The target is the L-amino acid N-acyltransferase YncA from Lentisphaeria.

Target sequence: MLNTDGIVIRPATEAELPLLEELARRIWPDTYGKILTPGQIDYMIEMMYALPVVQKERAEGVAFELILDGEKPVGFLSYGPYKAEPPTMKLHKLYLDFGYHGRGIGSMALQHAIAAAKRAGCRFLRLNVNKNNAAALRAYQRNGFYQAEAVKVDIGGGYFMDDYVMEVKL

Starting binder sequence: MDLDDLSAEERAAEKAALEAEIAAVQAILDRIPDKDSPTYKALRLRKRFLEYLRYQVIMYDYLGPPDYGQ

In silico complex, binder last:
């Protein structure tokens, strides 16, 4: 039962950038609570969603967009092209409140990012996903992504990201 | 600093320099008893920013070109 009625994806304003941390702190426990410790969740949110970090990424060309139900922020995504040959877009973030799952909204947001990558002249879209996030892996595979690489990254604080790099040809 | 302009060796050196600075900031944080002080909070924010820069260096290598085969 797919239902994207009333869902809008649009750029976040400068004033809205602090909402990204708020949304992450709401959504990540549902996404990662059985995969990562609360300490690692807090560490990663603090590292990746601090306002100066988000502002720097935006200034460097990363798009940050809200997923809205009417005026209510229910998720977000971010993506940006990288200087690679061939040209490649990275999907940095895609998160949706769990009450909105199963409606096709995640795929709508993913297709939105794919369309942006095509408009930018990119030939690939890449992302990292935790190898134990089975629901996200299935969703990316249904959208044509394949596993390009398996990586384990020391992110500091005694923590690691244990990911697949997933890729789709555009 | 544009990571595209660095060699793999230069990126490794940048990572090591960031790691050394993070450790130095952590050593200072460990000696500050009042964790609510403005000094502690400022240094914790600096450490967070250094960790972000290190993260950018690490993640650069995972976006290399897709393998096209020869």
């Amino acid at each position: 039962m797919l239902n994207t009625d009333g869902i809008v994806i649009r750029p976040a304003t400068e004033a809205e950038l602090p909402l990204l941390e708020e949304l992450a702190r709401r959504i990540w426990p549902d996404t990662y609570g059985k995969i990562l410790t609360p300490g690692q969740i807090d560490y990663m949110i603090e590292m990746m969603y601090a306002l100066p970090v988000v502002q720097k990424e935006r200034a460097e060309g990363v798009a940050f967009e809200l997923i809205l139900d009417g005026e209510k922020p229910v998720g977000f995504l971010s993506y940006g092209p990288y200087k690679a040959e061939p040209p490649t877009m990275k999907l940095h973030k895609l998160y949706l409140d769990f009450g909105y799952h199963g409606r096709g909204i995640g795929s709508m947001a993913l297709q939105h990012a794919i369309a942006a990558a095509k408009r930018a002249g990119c030939r690939f879209l890449r992302l990292n996903v935790n190898k134990n996030n089975a629901a996200a892996l299935r969703a990316y595979q249904r959208n044509g992504f394949y596993q390009a690489e398996a990586v384990k990254v020391d992110i500091g604080g005694g923590y690691f990201m244990d990911d697949y790099v997933m890729e789709v040809k555009l | 600093m544009d990571l595209d302009d660095l060699s793999a060796e230069e990126r490794a050196a940048e990572k090591a320099a960031l790691e050394a600075e993070i450790a130095a900031v952590q050593a200072i944080l460990d000696r500050i008893p009042d964790k609510d002080s403005p000094t502690y909070k400022a240094l914790r924010l600096r450490k967070r920013f250094l960790e972000y820069l290190r993260y950018q260096v690490i993640m650069y290598d995972y976006l290399g070109p897709p393998d096209y085969g020869q």

All structures and effects on binding described here are a prediction model's estimates, presumably reasonable but not measured.

## Round 1: I58V

The replacement I58V, in the binder's second helix, brings a large predicted gain. The model cannot place the starting binder with confidence, whereas the variant settles with Val58 against the target's Val153. Valine is isoleucine less one carbon, so the smaller hydrophobic group may let the helix seat more easily. This variant becomes the working design.

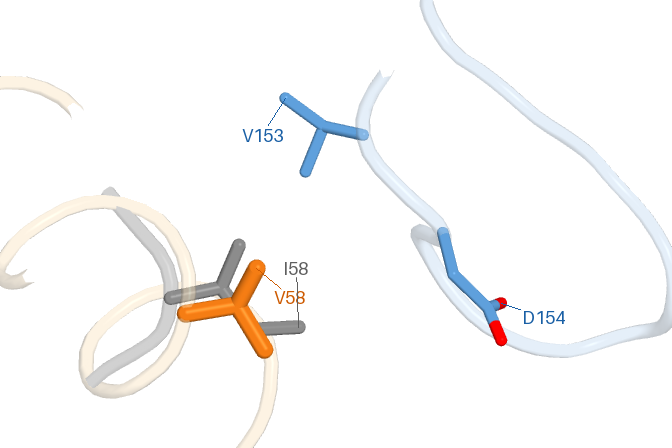
I58V near target Val153 and Asp154, with the old side chain in gray, the new one in orange and target residues in blue. Dashes in these pictures mark polar contacts in a single prediction; only those that persist from model to model count as bonds in the text.

## Round 2: D67G

D67G underperforms in silico and is set aside. Neither aspartate nor glycine at this position in the binder's C-terminal loop keeps a lasting contact with the target. The binder shifts, bringing its Leu63 against target Arg126, but the contacts do not explain the loss.

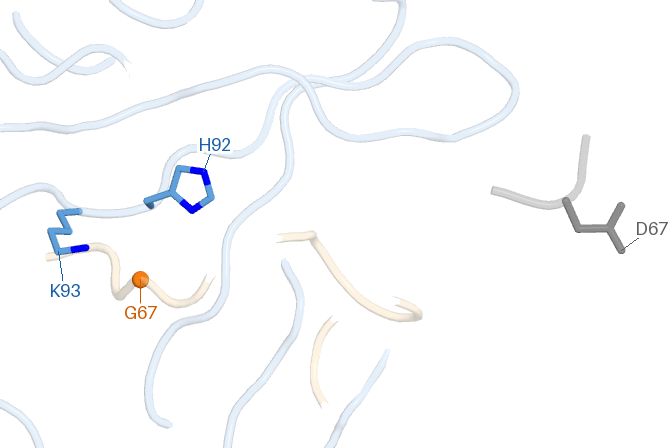
D67G with target His92 and Lys93, the old binder superimposed on the new pose.

## Round 3: Y68L

With Y68L, predicted binding is weaker. Tyr68, in the same loop, lies against the target's Pro86 and Phe124, while leucine only grazes Pro86. The broad aromatic ring probably spans a surface that a shorter, branched side chain cannot cover. The working design keeps tyrosine.

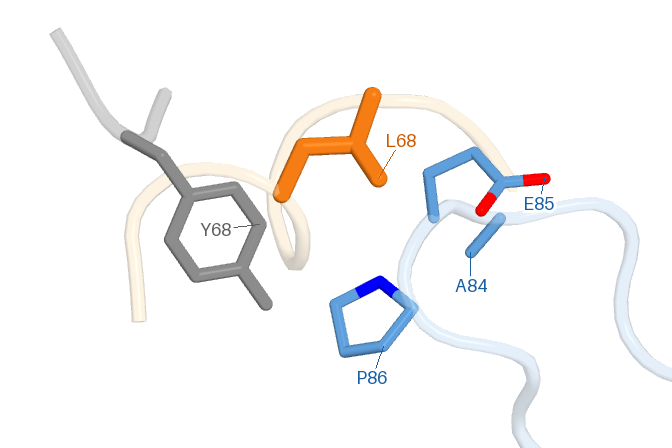
Y68L with target Ala84, Glu85 and Pro86, the old binder superimposed on the new pose.

## Round 4: Y52F

Y52F is inferior by the score and is not kept. Tyr52, on the second helix, rests against target Val53 and Glu57 and hydrogen-bonds to the latter. Phenylalanine, lacking the hydroxyl, leaves Glu57 and meets target Met47 and Val53. The binder shifts, and its Val58 parts from target Val153. Contact with Glu57 may therefore help hold the helix in register.

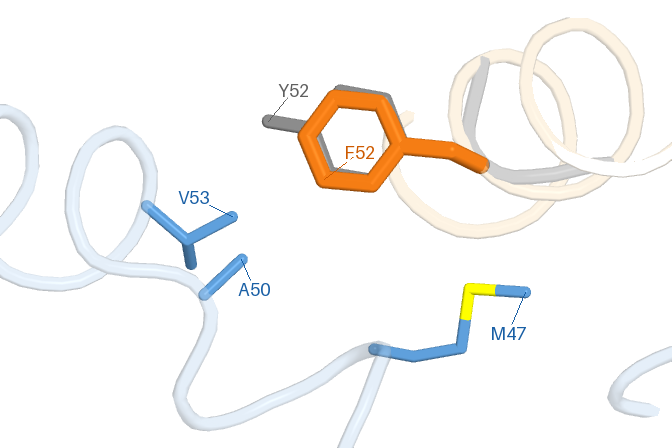
Y52F with target Met47, Ala50 and Val53, the old binder superimposed on the new pose.

## Round 5: R54L

R54L makes the design far less likely to bind, by the model. The binder's Arg54 holds target Asp154 through both a salt bridge and a hydrogen bond to its backbone. Leucine can supply neither, and the variant has no reliable placement on the target. This suggests that the arginine is a polar anchor for the second helix, and it stays.

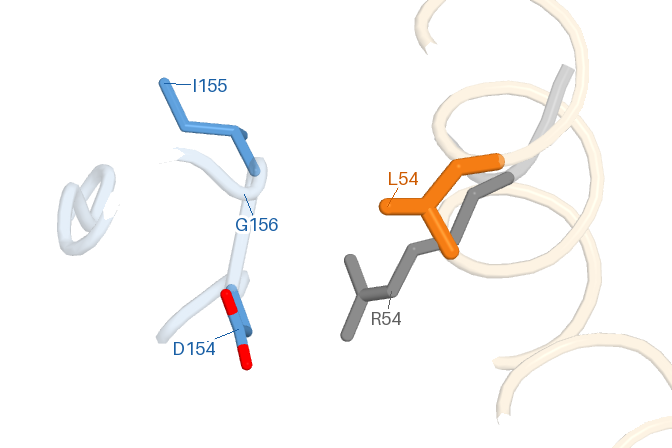
R54L beside target Asp154, Ile155 and Gly156.

## Round 6: E51M

E51M outperforms the working design by a wide margin in silico and is carried forward alongside I58V. Glu51, on the second helix, touches target Tyr43; methionine retains that contact and adds Met47. A flexible, nonpolar chain plausibly suits these aromatic and sulfur-bearing neighbors better than a carboxylate, which is costly to withdraw from water.

Other contacts rearrange too. The binder's Arg48 leaves target Tyr43 and forms a salt bridge with Glu21, although both it and binder Arg44 now lie near the target's positively charged Arg25. Binder Val58 loses its contact with target Val153.

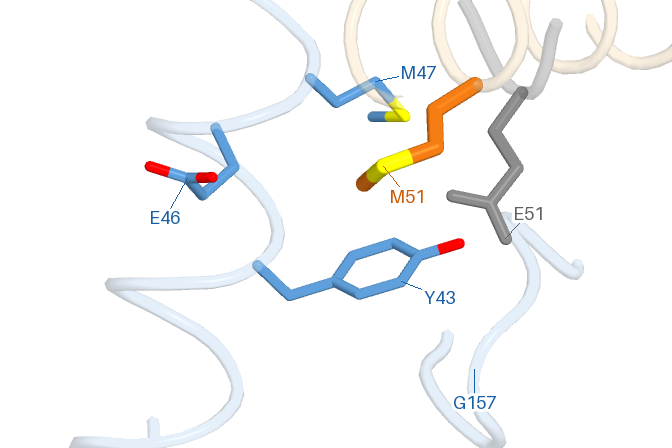
E51M among target Tyr43, Glu46, Met47 and Gly157.

## Round 7: Q56R

Q56R leaves predicted binding about the same. Gln56, on the second helix, hydrogen-bonds to target Lys56. Arginine instead forms a salt bridge with target Glu60 but brings a positive charge near that lysine, which binder Tyr52 now also touches. Attraction and repulsion may roughly cancel, and the working design retains glutamine.

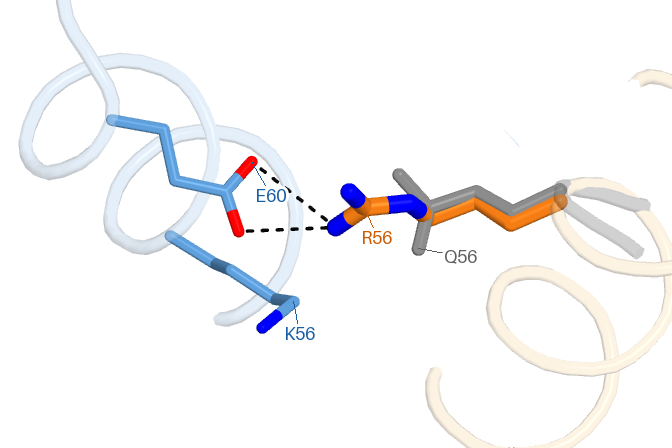
Q56R beside target Lys56 and Glu60.

## Round 8: P66G

By the score, P66G is about level with the working design. In the binder's terminal loop, Pro66 brushes target Lys83, and glycine brushes both Tyr82 and Lys83. Further along, binder Asp67 gains contact with target Tyr82 and a salt bridge to Lys90, while binder Gln70 meets target His92. The cost of ordering a more flexible loop may offset these additions. Proline stays.

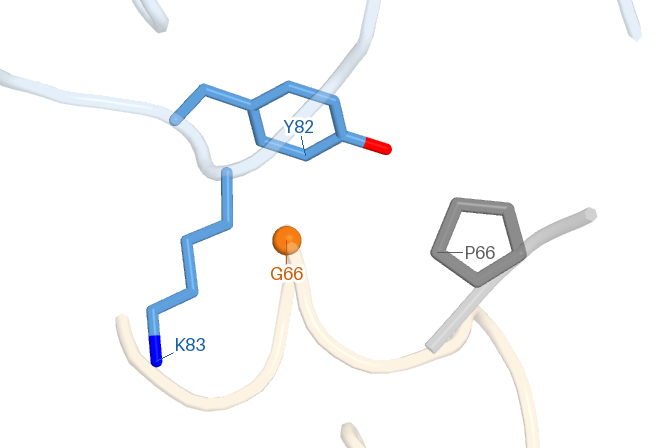
P66G with target Tyr82 and Lys83, the old binder superimposed on the new pose.

## Round 9: Y52W

Y52W yields no clear predicted gain or loss and is not adopted. Tryptophan gives up tyrosine's hydrogen bond to target Glu57, yet still lies against Val53 and Glu57 and extends to Lys56. That bond thus seems dispensable when a larger ring preserves contact with this part of the target helix, as phenylalanine does not.

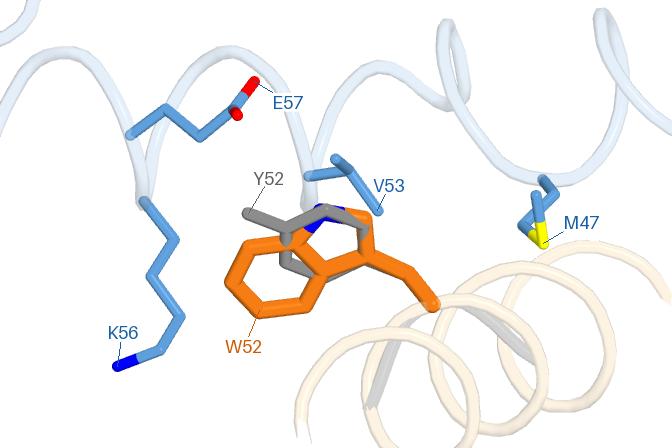
Y52W among target Met47, Val53, Lys56 and Glu57.

## Round 10: Y55L

The Y55L variant is about as likely to bind as the working design, by the model. From the second helix, Tyr55 enters a hydrophobic cluster of target Met47, Met48, Ile155 and Met161. Leucine reaches only Met47 and Ile155, which is apparently enough nonpolar contact here. Tyrosine is retained.

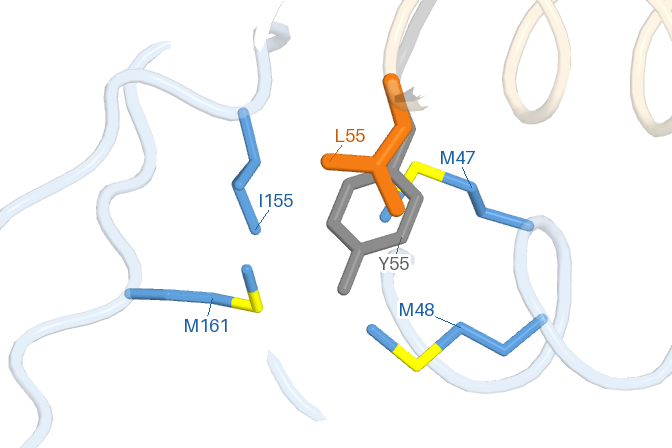
Y55L among target Met47, Met48, Ile155 and Met161.

## Round 11: R48F

R48F causes a large predicted loss. Although close to target Arg25, the binder's Arg48 forms salt bridges with target Glu21 and Glu46, hydrogen-bonds to the Glu46 backbone, and lies along Glu46 and Ala50. A phenyl ring has neither the charge nor the hydrogen-bond donors for this network, which is probably why the model finds no dependable arrangement for the variant. Arginine remains.

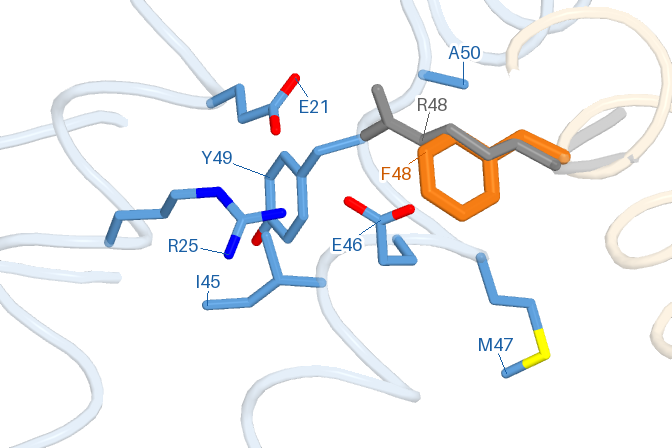
R48F superimposed on the earlier design's pose, with target Glu21, Arg25, Glu46, Ala50 and their neighbors.

## Round 12: Y55R

With Y55R, predicted binding is far weaker, and the replacement is dropped. Where tyrosine nestles among target Met47, Met48, Ile155 and Met161, arginine leaves the binder's position uncertain. Since leucine is tolerated, the likely problem is a charge in nonpolar surroundings rather than the missing ring.

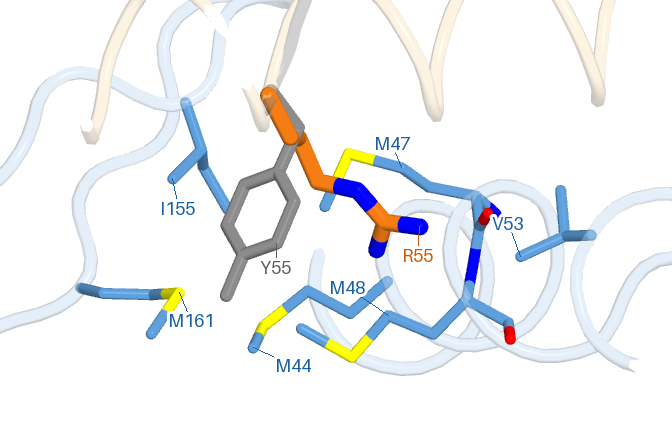
Y55R superimposed on the earlier design's pose, with target Met44, Met47, Met48, Val53, Ile155 and Met161.

## Round 13: Y52V

Y52V is far inferior by the score, so tyrosine again stays. Valine touches target Pro52 and Val53 but loses tyrosine's packing and hydrogen bond with Glu57, and the binder adopts a different pose. Together with phenylalanine and tryptophan, it points to a need for a large side chain that reaches Glu57.

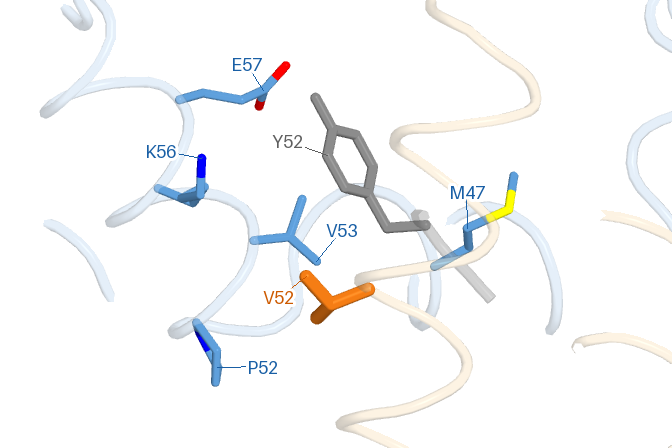
Y52V among target Met47, Pro52, Val53, Lys56 and Glu57.

## Round 14: R44H

R44H performs much like the working design in silico. Arg44, on the second helix, forms a salt bridge with target Glu46 but sits near the like charge of Arg25. Histidine hydrogen-bonds to Glu46 without that repulsion, so an attraction and a penalty may be reduced together. The replacement is not kept.

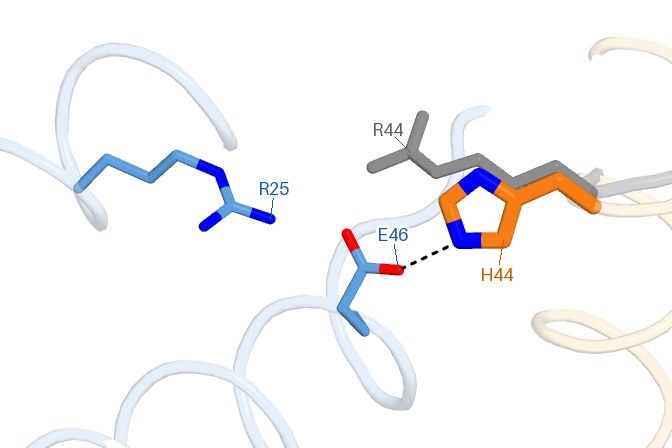
R44H beside target Arg25 and Glu46.

## Round 15: Y62A

Predicted binding is stronger with Y62A, which joins the working design. Near the end of the second helix, Tyr62 presses against target Val153, whereas alanine only skims Val151 and Val153. Meanwhile binder Val58 regains its contact with Val153. Removing the bulky ring may let the helix lie more snugly against this target strand.

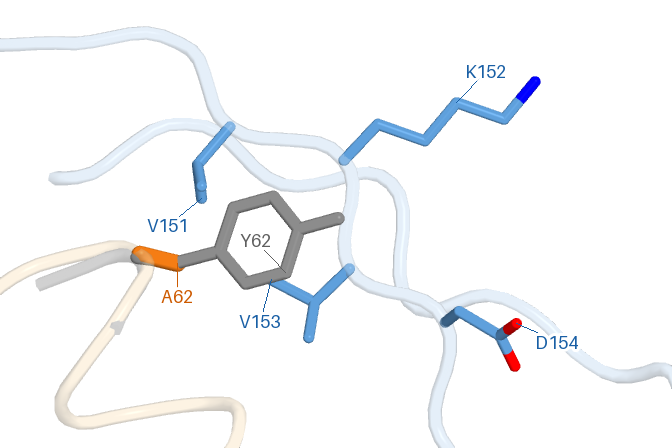
Y62A beside target Val151, Lys152, Val153 and Asp154.

## Round 16: P66G

P66G, now in the design carrying Ala62, makes little difference to predicted binding. Here proline rests against target Tyr82 and Ala84. Glycine makes only glancing contact with Tyr82 and Lys83, but binder Asp67 moves against Tyr82 and perhaps compensates. The working design is unchanged.

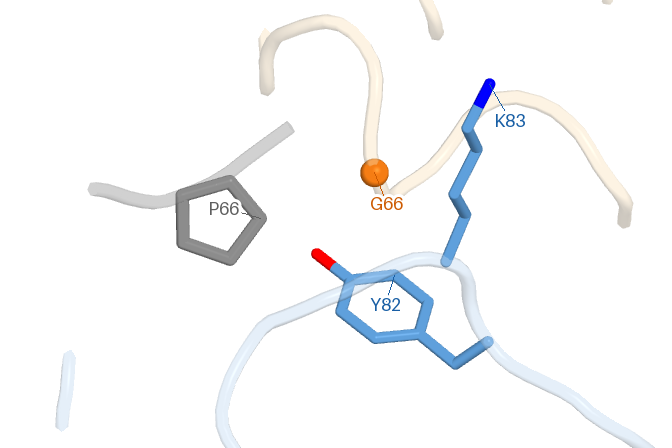
P66G with target Tyr82 and Lys83, the old binder superimposed on the new pose.

## Round 17: D67G

In the present working design, D67G is roughly neutral by the score and is not adopted. Neither residue engages the target consistently. The same replacement gives a predicted loss in round 2, so its effect seems to depend on the rest of the binder, in a way these contacts do not reveal.

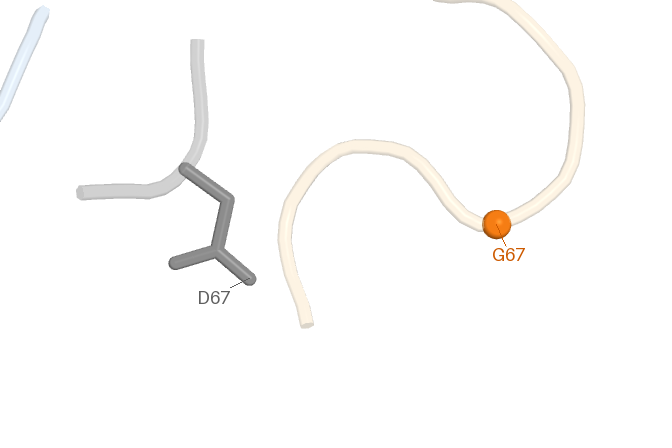
D67G with the old binder superimposed on the new pose and no target residue near enough to draw.

## The resulting design

The best design overall carries E51M+I58V+Y62A and far outperforms the starting binder in silico, with a confidently predicted interface.

Final binder sequence: MDLDDLSAEERAAEKAALEAEIAAVQAILDRIPDKDSPTYKALRLRKRFLMYLRYQVVMYDALGPPDYGQ

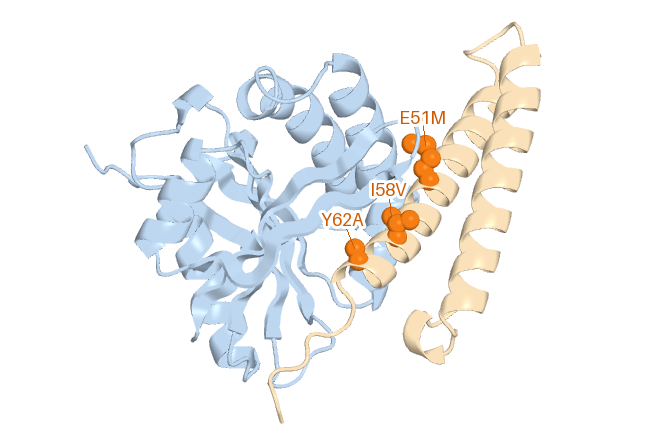
The whole final complex, with the target in pale blue, the binder in pale orange and the side chains of E51M+I58V+Y62A as orange spheres.

## What the predictions favor

The predictions favor a binder whose second helix presents a nonpolar center flanked by polar anchors. Methionine at binder position 51 meets target Tyr43 and Met47, and tyrosine or leucine at 55 fits the cluster around target Met47 and Ile155. Facing the target's Val153 strand, smaller side chains are preferred: valine over isoleucine at 58, and alanine over tyrosine at 62.

The apparent anchors are binder Arg48, paired with target Glu21 and Glu46, and binder Arg54, which in the final complex keeps its hydrogen bond to the target's Asp154 backbone. Position 52 is best served by tyrosine or tryptophan, large enough to span target Val53 and Glu57. In the terminal loop, Tyr68 covers target Pro86 and Phe124 and, in the final complex, hydrogen-bonds to Glu167.

Binder positions 44, 56 and 66 tolerate the replacements tried, without predicted benefit. By the model, the changes to avoid are charged side chains at 51 or 55, hydrophobic substitutes for either anchoring arginine, and shorter side chains at 52 or 68; glycine at 67 is neutral at best.